The target is the ribonuclease P protein component from a Rhodobiaceae bacterium.

Target sequence: MSSLIKQKNSLDKQQRIERVVKRSDFIRASKTKPIISRGIILQIFKRGNEENPRYGITVTKKIGNAIIRNRIKRRLRHAIKQLLPKYGKSGYDYILIATNEIHNLTWKDILEEIVNALEGTSE

Starting nanobody, numbered sequentially along the chain: DVQLVESGGGLVQPGGSLRLSCAASESIAGIKLLAWYRQGPGEQRELVAVITSKGVTDYADSVKGRFTISRDNAKNMVYLLMSNLRPEDTAVYYCNRSENAPWGQGTQVTVSS

A model of the two together, with the target as the first chain:
Amino acid sequence: MSSLIKQKNSLDKQQRIERVVKRSDFIRASKTKPIISRGIILQIFKRGNEENPRYGITVTKKIGNAIIRNRIKRRLRHAIKQLLPKYGKSGYDYILIATNEIHNLTWKDILEEIVNALEGTSE
Amino acid sequence: DVQLVESGGGLVQPGGSLRLSCAASESIAGIKLLAWYRQGPGEQRELVAVITSKGVTDYADSVKGRFTISRDNAKNMVYLLMSNLRPEDTAVYYCNRSENAPWGQGTQVTVSS
Repeated sequence: MSSLIKQKNSLDKQQRIERVVKRSDFIRASKTKPIISRGIILQIFKRGNEENPRYGITVTKKIGNAIIRNRIKRRLRHAIKQLLPKYGKSGYDYILIATNEIHNLTWKDILEEIVNALEGTSE
Repeated sequence: DVQLVESGGGLVQPGGSLRLSCAASESIAGIKLLAWYRQGPGEQRELVAVITSKGVTDYADSVKGRFTISRDNAKNMVYLLMSNLRPEDTAVYYCNRSENAPWGQGTQVTVSS
């Protein structure tokens, strides 16, 4: 980790976690090797800059109706926003993709599976 | 198997505070997620608070702002600081790493005027 990144993290205790909005940025991340965990897939893209970490969430129509998809998005958004200040890196995009198994996960399970994916390890 | 032993419960008046402790039989440093649960009379066990290996916390809406979970990896302890207690917080409190892991005996918290 460069001294600039280290200095920024130590000085910016209220670092903002931003949302990926451009379709092209989602496509870019989809070309990376995915990290597969139970109920989620994580794609990580290094932008190569010092800007805040960003997150994106994909829940396709095969997962459920709009009510179900919005609930899943809210749960994933809450989890990733809580985790990225400690687990995320400046200049990176983190895209979470729900898989069908997510219906079998409790809130705690979702948090744990995202942590497993962010650390690059599986149990 | 990690054994988790809860303590620190008791009888307290509304508005009071308690700190619950959870002592682990083995190192907790490698455990990615630890949690407090509670089970009130005639109720299902519910998740109250979670803490990750790097100290990220989250809480049930009913306790947000009043409860604080923490972990001390050096002492193999997990804590739940409960403040501004309400009668509806009356429950047996458990700590665990997952719902599929063995449960301890819990510690009773009773909030009564």

None of these binders has been made or tested, so every structure and binding outcome is a prediction.

## Mutant 1: S53L+K54P

Variant S53L+K54P shows a large predicted loss in affinity. In the binder's CDR2, Ser53 hydrogen-bonds to target Tyr87 and Glu119, while Lys54 rests against target Lys86 and Tyr87, with a backbone hydrogen bond to the latter. The mutant has no reliable bound structure. Leucine lacks serine's hydroxyl and proline constrains the backbone, so either could disturb this loop.

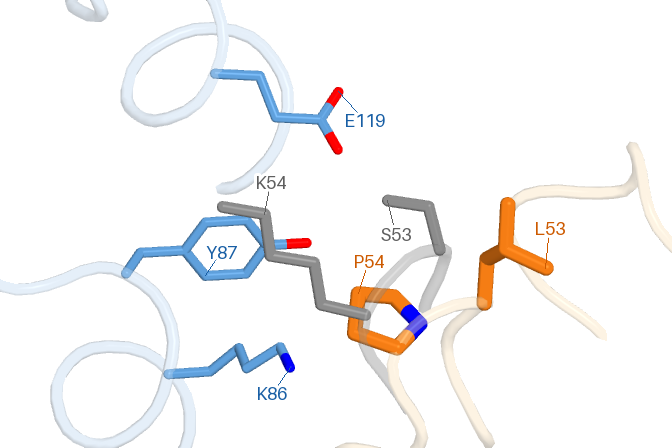
S53L and K54P beside target Lys86, Tyr87 and Glu119, with old side chains gray, new ones orange and target residues blue. Each close-up shows one of several predicted models, with close polar atoms joined by dashes; the text goes by what most predictions agree on, which may be fewer bonds.

## Mutant 2: L33E+S53I

Introduced into the starting binder, L33E+S53I is a major predicted setback, leaving the binding mode uncertain. Leu33, in CDR1, lies against target Lys108 and Glu112. A glutamate there might pair with the lysine, but it also brings like charge toward Glu112. Isoleucine, meanwhile, cannot make Ser53's side-chain hydrogen bonds.

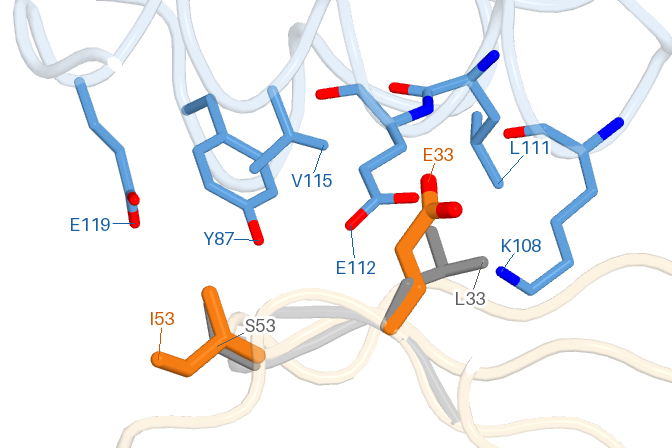
L33E and S53I overlaid on the earlier pose, near target Tyr87, Lys108, Glu112 and Glu119.

## Mutant 3: K54V+S98G

For binding, K54V+S98G is predicted to be far inferior to the working design, still the starting sequence. No dependable complex emerges. Valine is shorter than Lys54 and branches near the backbone, so it may fit poorly against target Lys86 and Tyr87. Ser98 only grazes target Lys108, although glycine could loosen CDR3.

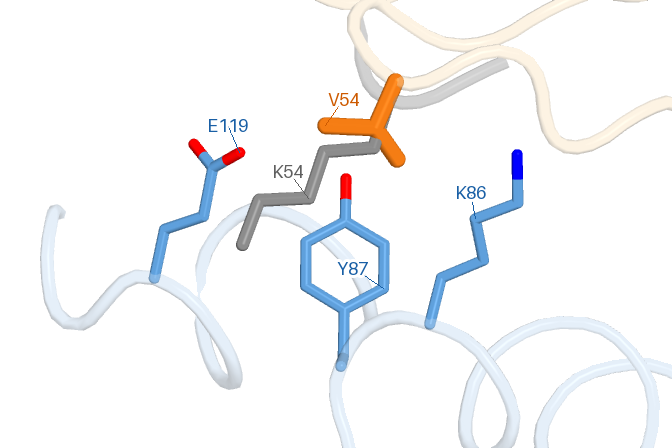
K54V with target Lys86, Tyr87 and Glu119.

## Mutant 4: R97I+S98D

With R97I+S98D, predicted affinity falls sharply. Arg97, in CDR3, has a backbone hydrogen bond with target Lys108. One might expect an acid at position 98 to suit that lysine, yet the mutant cannot be placed convincingly. Perhaps the swaps reshape the loop, though the old contacts don't settle it.

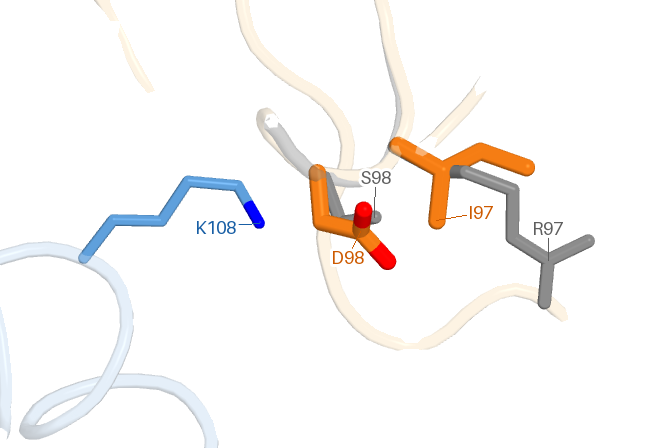
R97I and S98D overlaid on the earlier pose, beside target Lys108.

## Mutant 5: L34V+N100T

Variant L34V+N100T gives a predicted gain in affinity. Neither position 34 in CDR1 nor position 100 in CDR3 touches the target consistently, before or after. Elsewhere, the binder's Asp58 picks up a hydrogen bond to target Trp107. The benefit is probably indirect, and the contacts don't show which swap provides it. Both are carried into the working design.

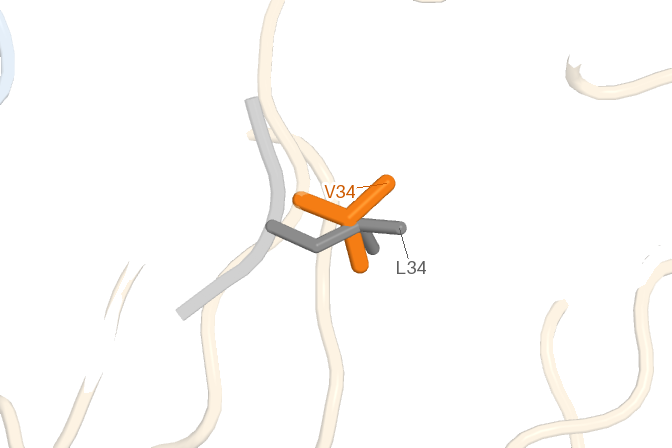
L34V, with no target residue near enough to draw.

## Mutant 6: L33F+S53K

Added to the new working design, L33F+S53K is predicted to set binding back badly, with no trustworthy pose. Leu33 now sits against target Lys108, Leu111 and Glu112, and phenylalanine keeps its hydrophobic character while adding bulk. Lysine at 53 could in principle pair with target Glu119, but may be too long to reproduce serine's close hydrogen bonds to that residue and Tyr87.

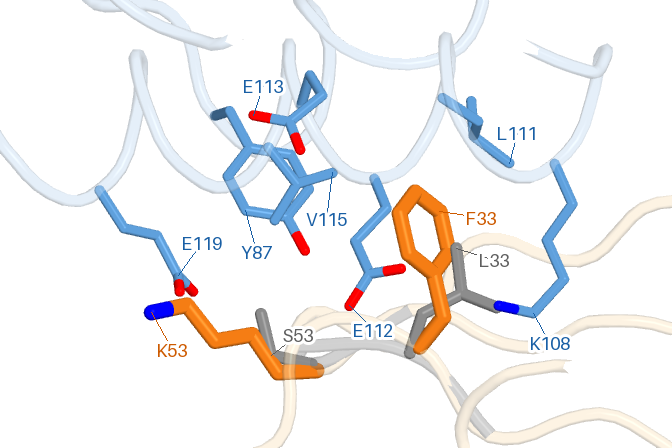
L33F and S53K overlaid on the earlier pose, near target Tyr87, Lys108, Leu111, Glu112 and Glu119.

## Mutant 7: A35Q+V56Q

A35Q+V56Q should leave the binder much weaker than the working design. Ala35 touches target Lys108, and Val56 nestles among target Gln82, Leu83, Lys86 and Tyr87. Both swaps put a longer, polar side chain where a compact nonpolar one fits. Crowding or a buried amide could explain why no clear binding mode remains.

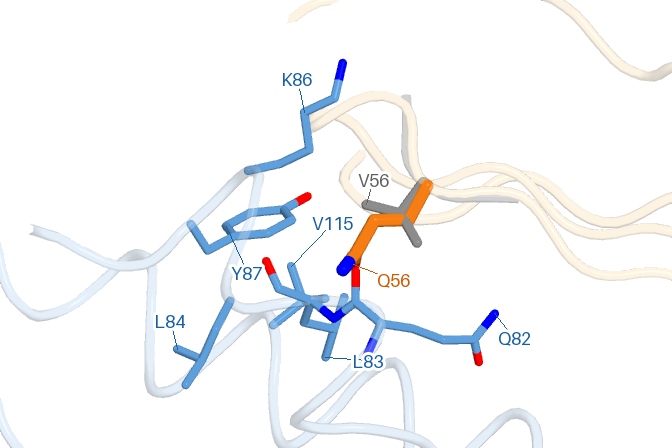
V56Q overlaid on the earlier pose, among target Gln82, Leu83, Lys86 and Tyr87.

## Mutant 8: A35D+V50G

With A35D+V50G, computed affinity drops steeply and the pose becomes unreliable. Aspartate at 35 offers a charge partner for target Lys108, but burying it may cost more than that pairing returns. Val50, in CDR2, only brushes target Lys108 and Leu111, though removing its side chain could leave a gap and weaken the strand.

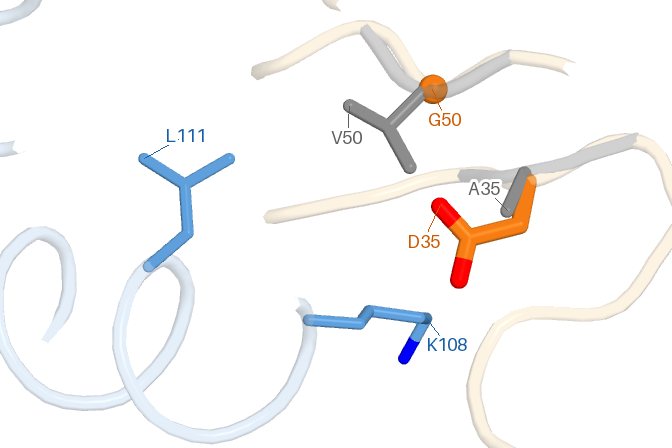
A35D and V50G overlaid on the earlier pose, near target Lys108 and Leu111.

## Mutant 9: S53T+R97F

Variant S53T+R97F brings a heavy predicted loss in affinity, without a credible bound structure. Threonine keeps the hydroxyl Ser53 uses with target Tyr87 and Glu119, but its extra methyl may not fit. Alternatively, an aromatic ring at 97 may disturb the backbone hydrogen bond to target Lys108. The two effects can't be separated.

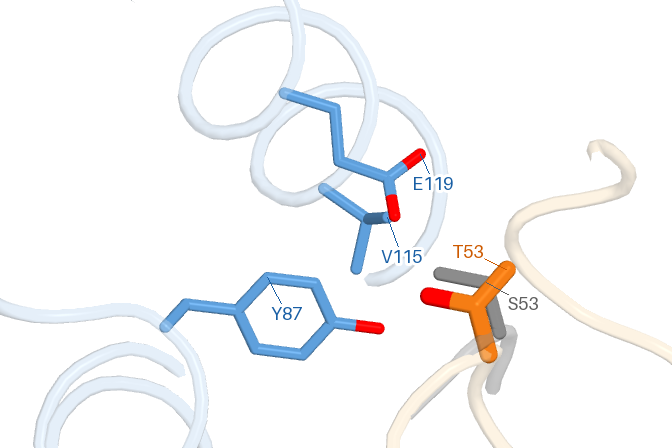
S53T overlaid on the earlier pose, near target Tyr87, Val115 and Glu119.

## Mutant 10: T52V+E99I

Introducing T52V+E99I is expected to hurt binding severely, and the binder's placement is uncertain. Thr52, in CDR2, hydrogen-bonds to target Tyr87 and lies against that ring, Leu111 and Val115. Valine has nearly the same shape but no hydroxyl. Glu99 hardly reaches target Thr106, so the missing hydroxyl is the more obvious suspect, though unproven.

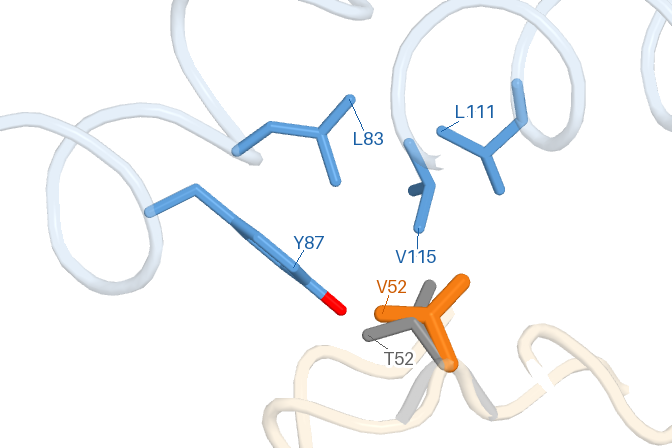
T52V overlaid on the earlier pose, among target Leu83, Tyr87, Leu111 and Val115.

## Mutant 11: L33D+T52S

As a binder, L33D+T52S is predicted to fall far below the working design, with no well-defined complex. Serine keeps Thr52's hydroxyl but drops the methyl, which probably helps it pack near target Leu111 and Val115. Aspartate at 33 trades a hydrophobic contact for a charge beside target Glu112, echoing the glutamate in mutant 2.

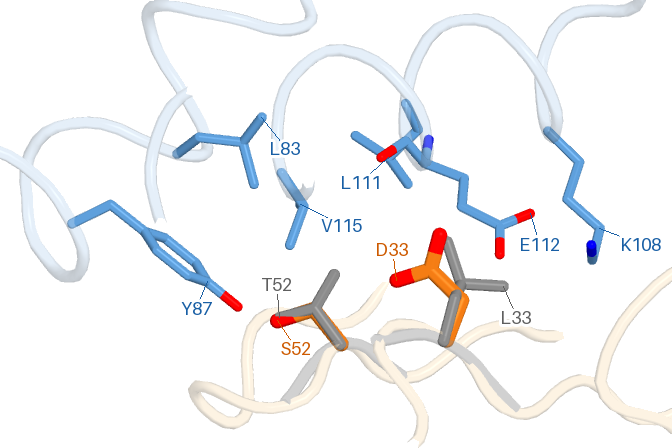
T52S and L33D overlaid on the earlier pose, near target Tyr87, Leu111, Glu112 and Val115.

## Mutant 12: V34L+K54V

With V34L+K54V, modelled affinity plunges and no pose is dependable. V34L reverses a swap from mutant 5, at a position without lasting target contact. The starting binder has a defined pose with Leu34, and K54V also appears in mutant 3. That points toward Lys54's fit against target Lys86 and Tyr87 as the likelier casualty.

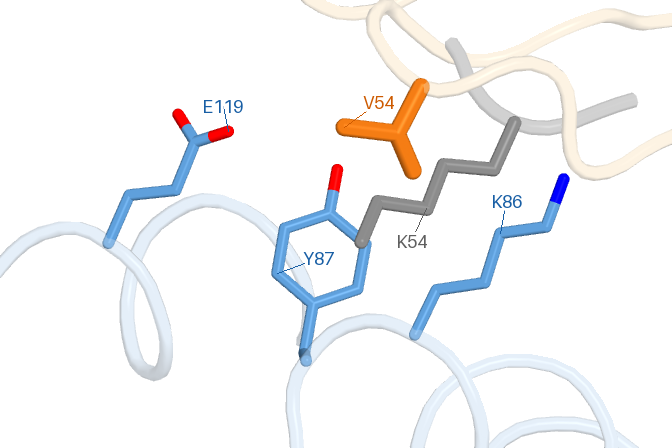
K54V next to target Lys86, Tyr87 and Glu119.

## Mutant 13: L33F+D58G

Variant L33F+D58G gains predicted affinity, and the binder shifts on the target. Where Leu33 met target Lys108, Leu111 and Glu112, Phe33 lies against Glu112, Val115 and Asn116, farther along the helix. Gly58 gives up the aspartate's hydrogen bond and only skims target Trp107, while the binder's framework Leu47 and CDR2 Val50 now press against that tryptophan.

The binder's Lys32 exchanges its packing on target Val115 and Asn116 for a hydrogen bond to Asn116, and Ala35 eases away from target Lys108. Plausibly the ring covers the helix well and glycine makes room near Trp107, but neither swap is tested alone. Both join the working design. Phe33 is evidently acceptable here, which casts suspicion on S53K in mutant 6.

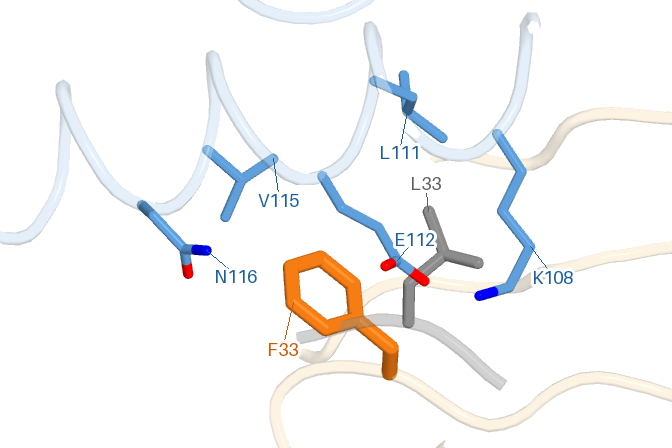
L33F with target Lys108, Leu111, Glu112, Val115 and Asn116.

## Mutant 14: S53Y+K54Q

In this updated binder, S53Y+K54Q is a serious predicted setback, with no convincing pose. Ser53 now makes only glancing contact with target Tyr87 and Glu119, so tyrosine's bulk is a likelier problem than lost hydrogen bonds. Glutamine removes Lys54's charge and shortens the side chain lying against target Lys86 and Tyr87.

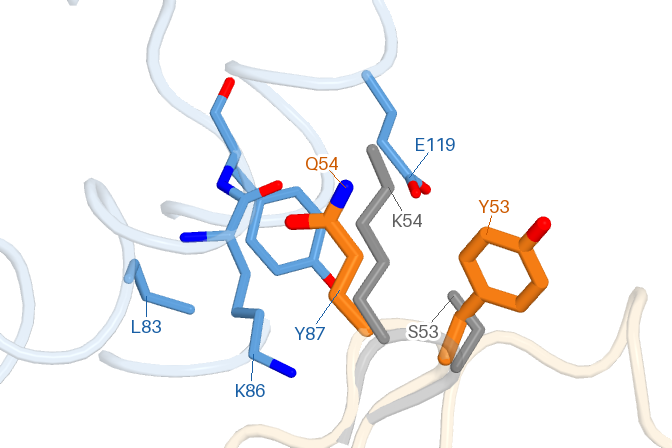
K54Q and S53Y overlaid on the earlier pose, near target Lys86, Tyr87 and Glu119.

## Mutant 15: K32R+F33T

K32R+F33T is expected to bind far less well than the working design, and its position on the target is unresolved. Lys32, in CDR1, forms a salt bridge with target Glu119 and a hydrogen bond to Asn116. Arginine preserves the charge but changes the geometry. Threonine is probably too small to replace Phe33 across target Glu112, Val115 and Asn116.

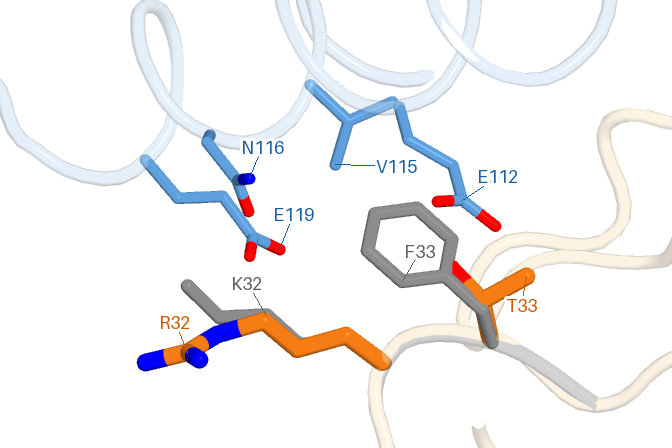
K32R and F33T overlaid on the earlier pose, near target Glu112, Val115, Asn116 and Glu119.

## Mutant 16: S53R+G58D

With S53R+G58D, predicted affinity falls a long way and no reliable complex remains. Restoring Asp58 could crowd target Trp107 in the shifted pose, although earlier working designs accommodate it. Arginine at 53, like lysine before it, may be too large to take advantage of nearby target Glu119.

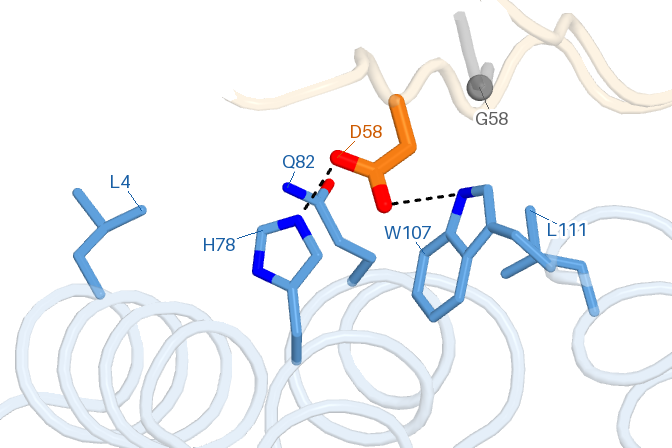
G58D with target His78, Gln82, Trp107 and Leu111.

## Mutant 17: S53Y+T57I

Variant S53Y+T57I suffers a large computed loss in affinity, again lacking a clear pose. Thr57, in CDR2, has only marginal contact with target Gln82, so isoleucine has little there to disrupt directly. S53Y is shared with mutant 14, which strengthens the suspicion that a big ring at 53 doesn't fit.

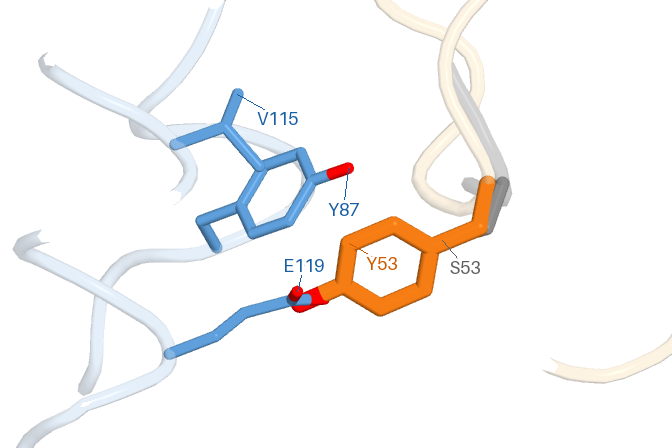
S53Y overlaid on the earlier pose, near target Tyr87, Val115 and Glu119.

## Mutant 18: F33I+A35K

Introduced together, F33I+A35K are predicted to damage binding greatly, leaving no trustworthy structure. Isoleucine stays hydrophobic but lacks the broad face Phe33 presents to target Glu112, Val115 and Asn116. Lysine at 35 puts a long, positive side chain where alanine just reaches target Lys108, inviting both crowding and repulsion.

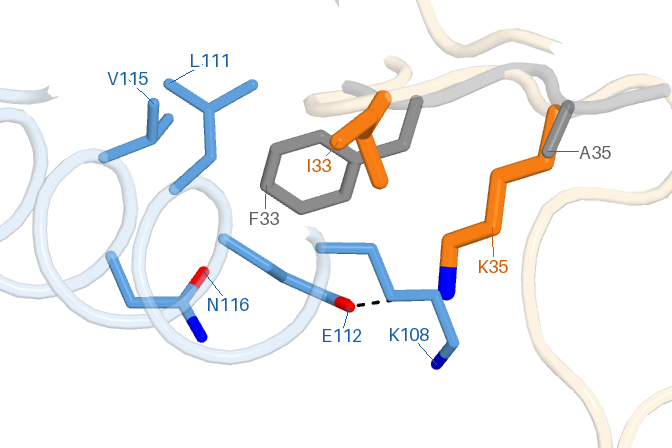
F33I and A35K with target Lys108, Leu111, Glu112, Val115 and Asn116.

## The resulting design

The best design is mutant 13, which carries L33F+L34V+D58G+N100T relative to the start. It is predicted to bind far better than the starting nanobody, although its modelled interface is only moderately certain.

Final sequence: DVQLVESGGGLVQPGGSLRLSCAASESIAGIKFVAWYRQGPGEQRELVAVITSKGVTGYADSVKGRFTISRDNAKNMVYLLMSNLRPEDTAVYYCNRSETAPWGQGTQVTVSS

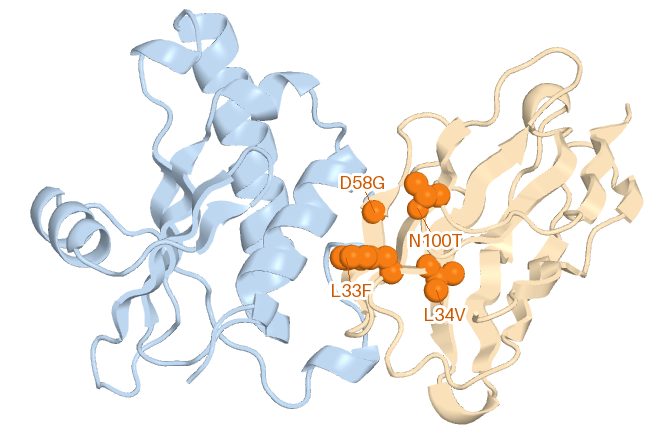
The whole final complex, with the target pale blue, the binder pale orange and side chains that differ from the start as orange spheres.

## What this target wants

The predictions favor a binder that covers the target's helical surface mainly with CDR1 and CDR2. In CDR1, that means Lys32 pairing with target Glu119 and Asn116, and a large hydrophobic residue, here Phe33, over target Glu112, Val115 and Asn116. Nonpolar Leu47 and Val50 cover target Trp107 and Lys108, with Gly58 leaving space nearby. Around target Tyr87, the favored binder residues are Thr52 with its hydroxyl, a small Ser53, a long Lys54 and a compact, nonpolar Val56, which also meets target Gln82, Leu83 and Lys86. Val34 and Thr100 are worth keeping together, despite making no steady contact.

The predictions argue against anything larger than serine at 53, acidic or small polar residues at 33, larger polar or charged residues at 35, replacements for Thr52 or Lys54, and hydrophobic replacements for Arg97. Every swap was made alongside another, so these cautions are inferences from pairs.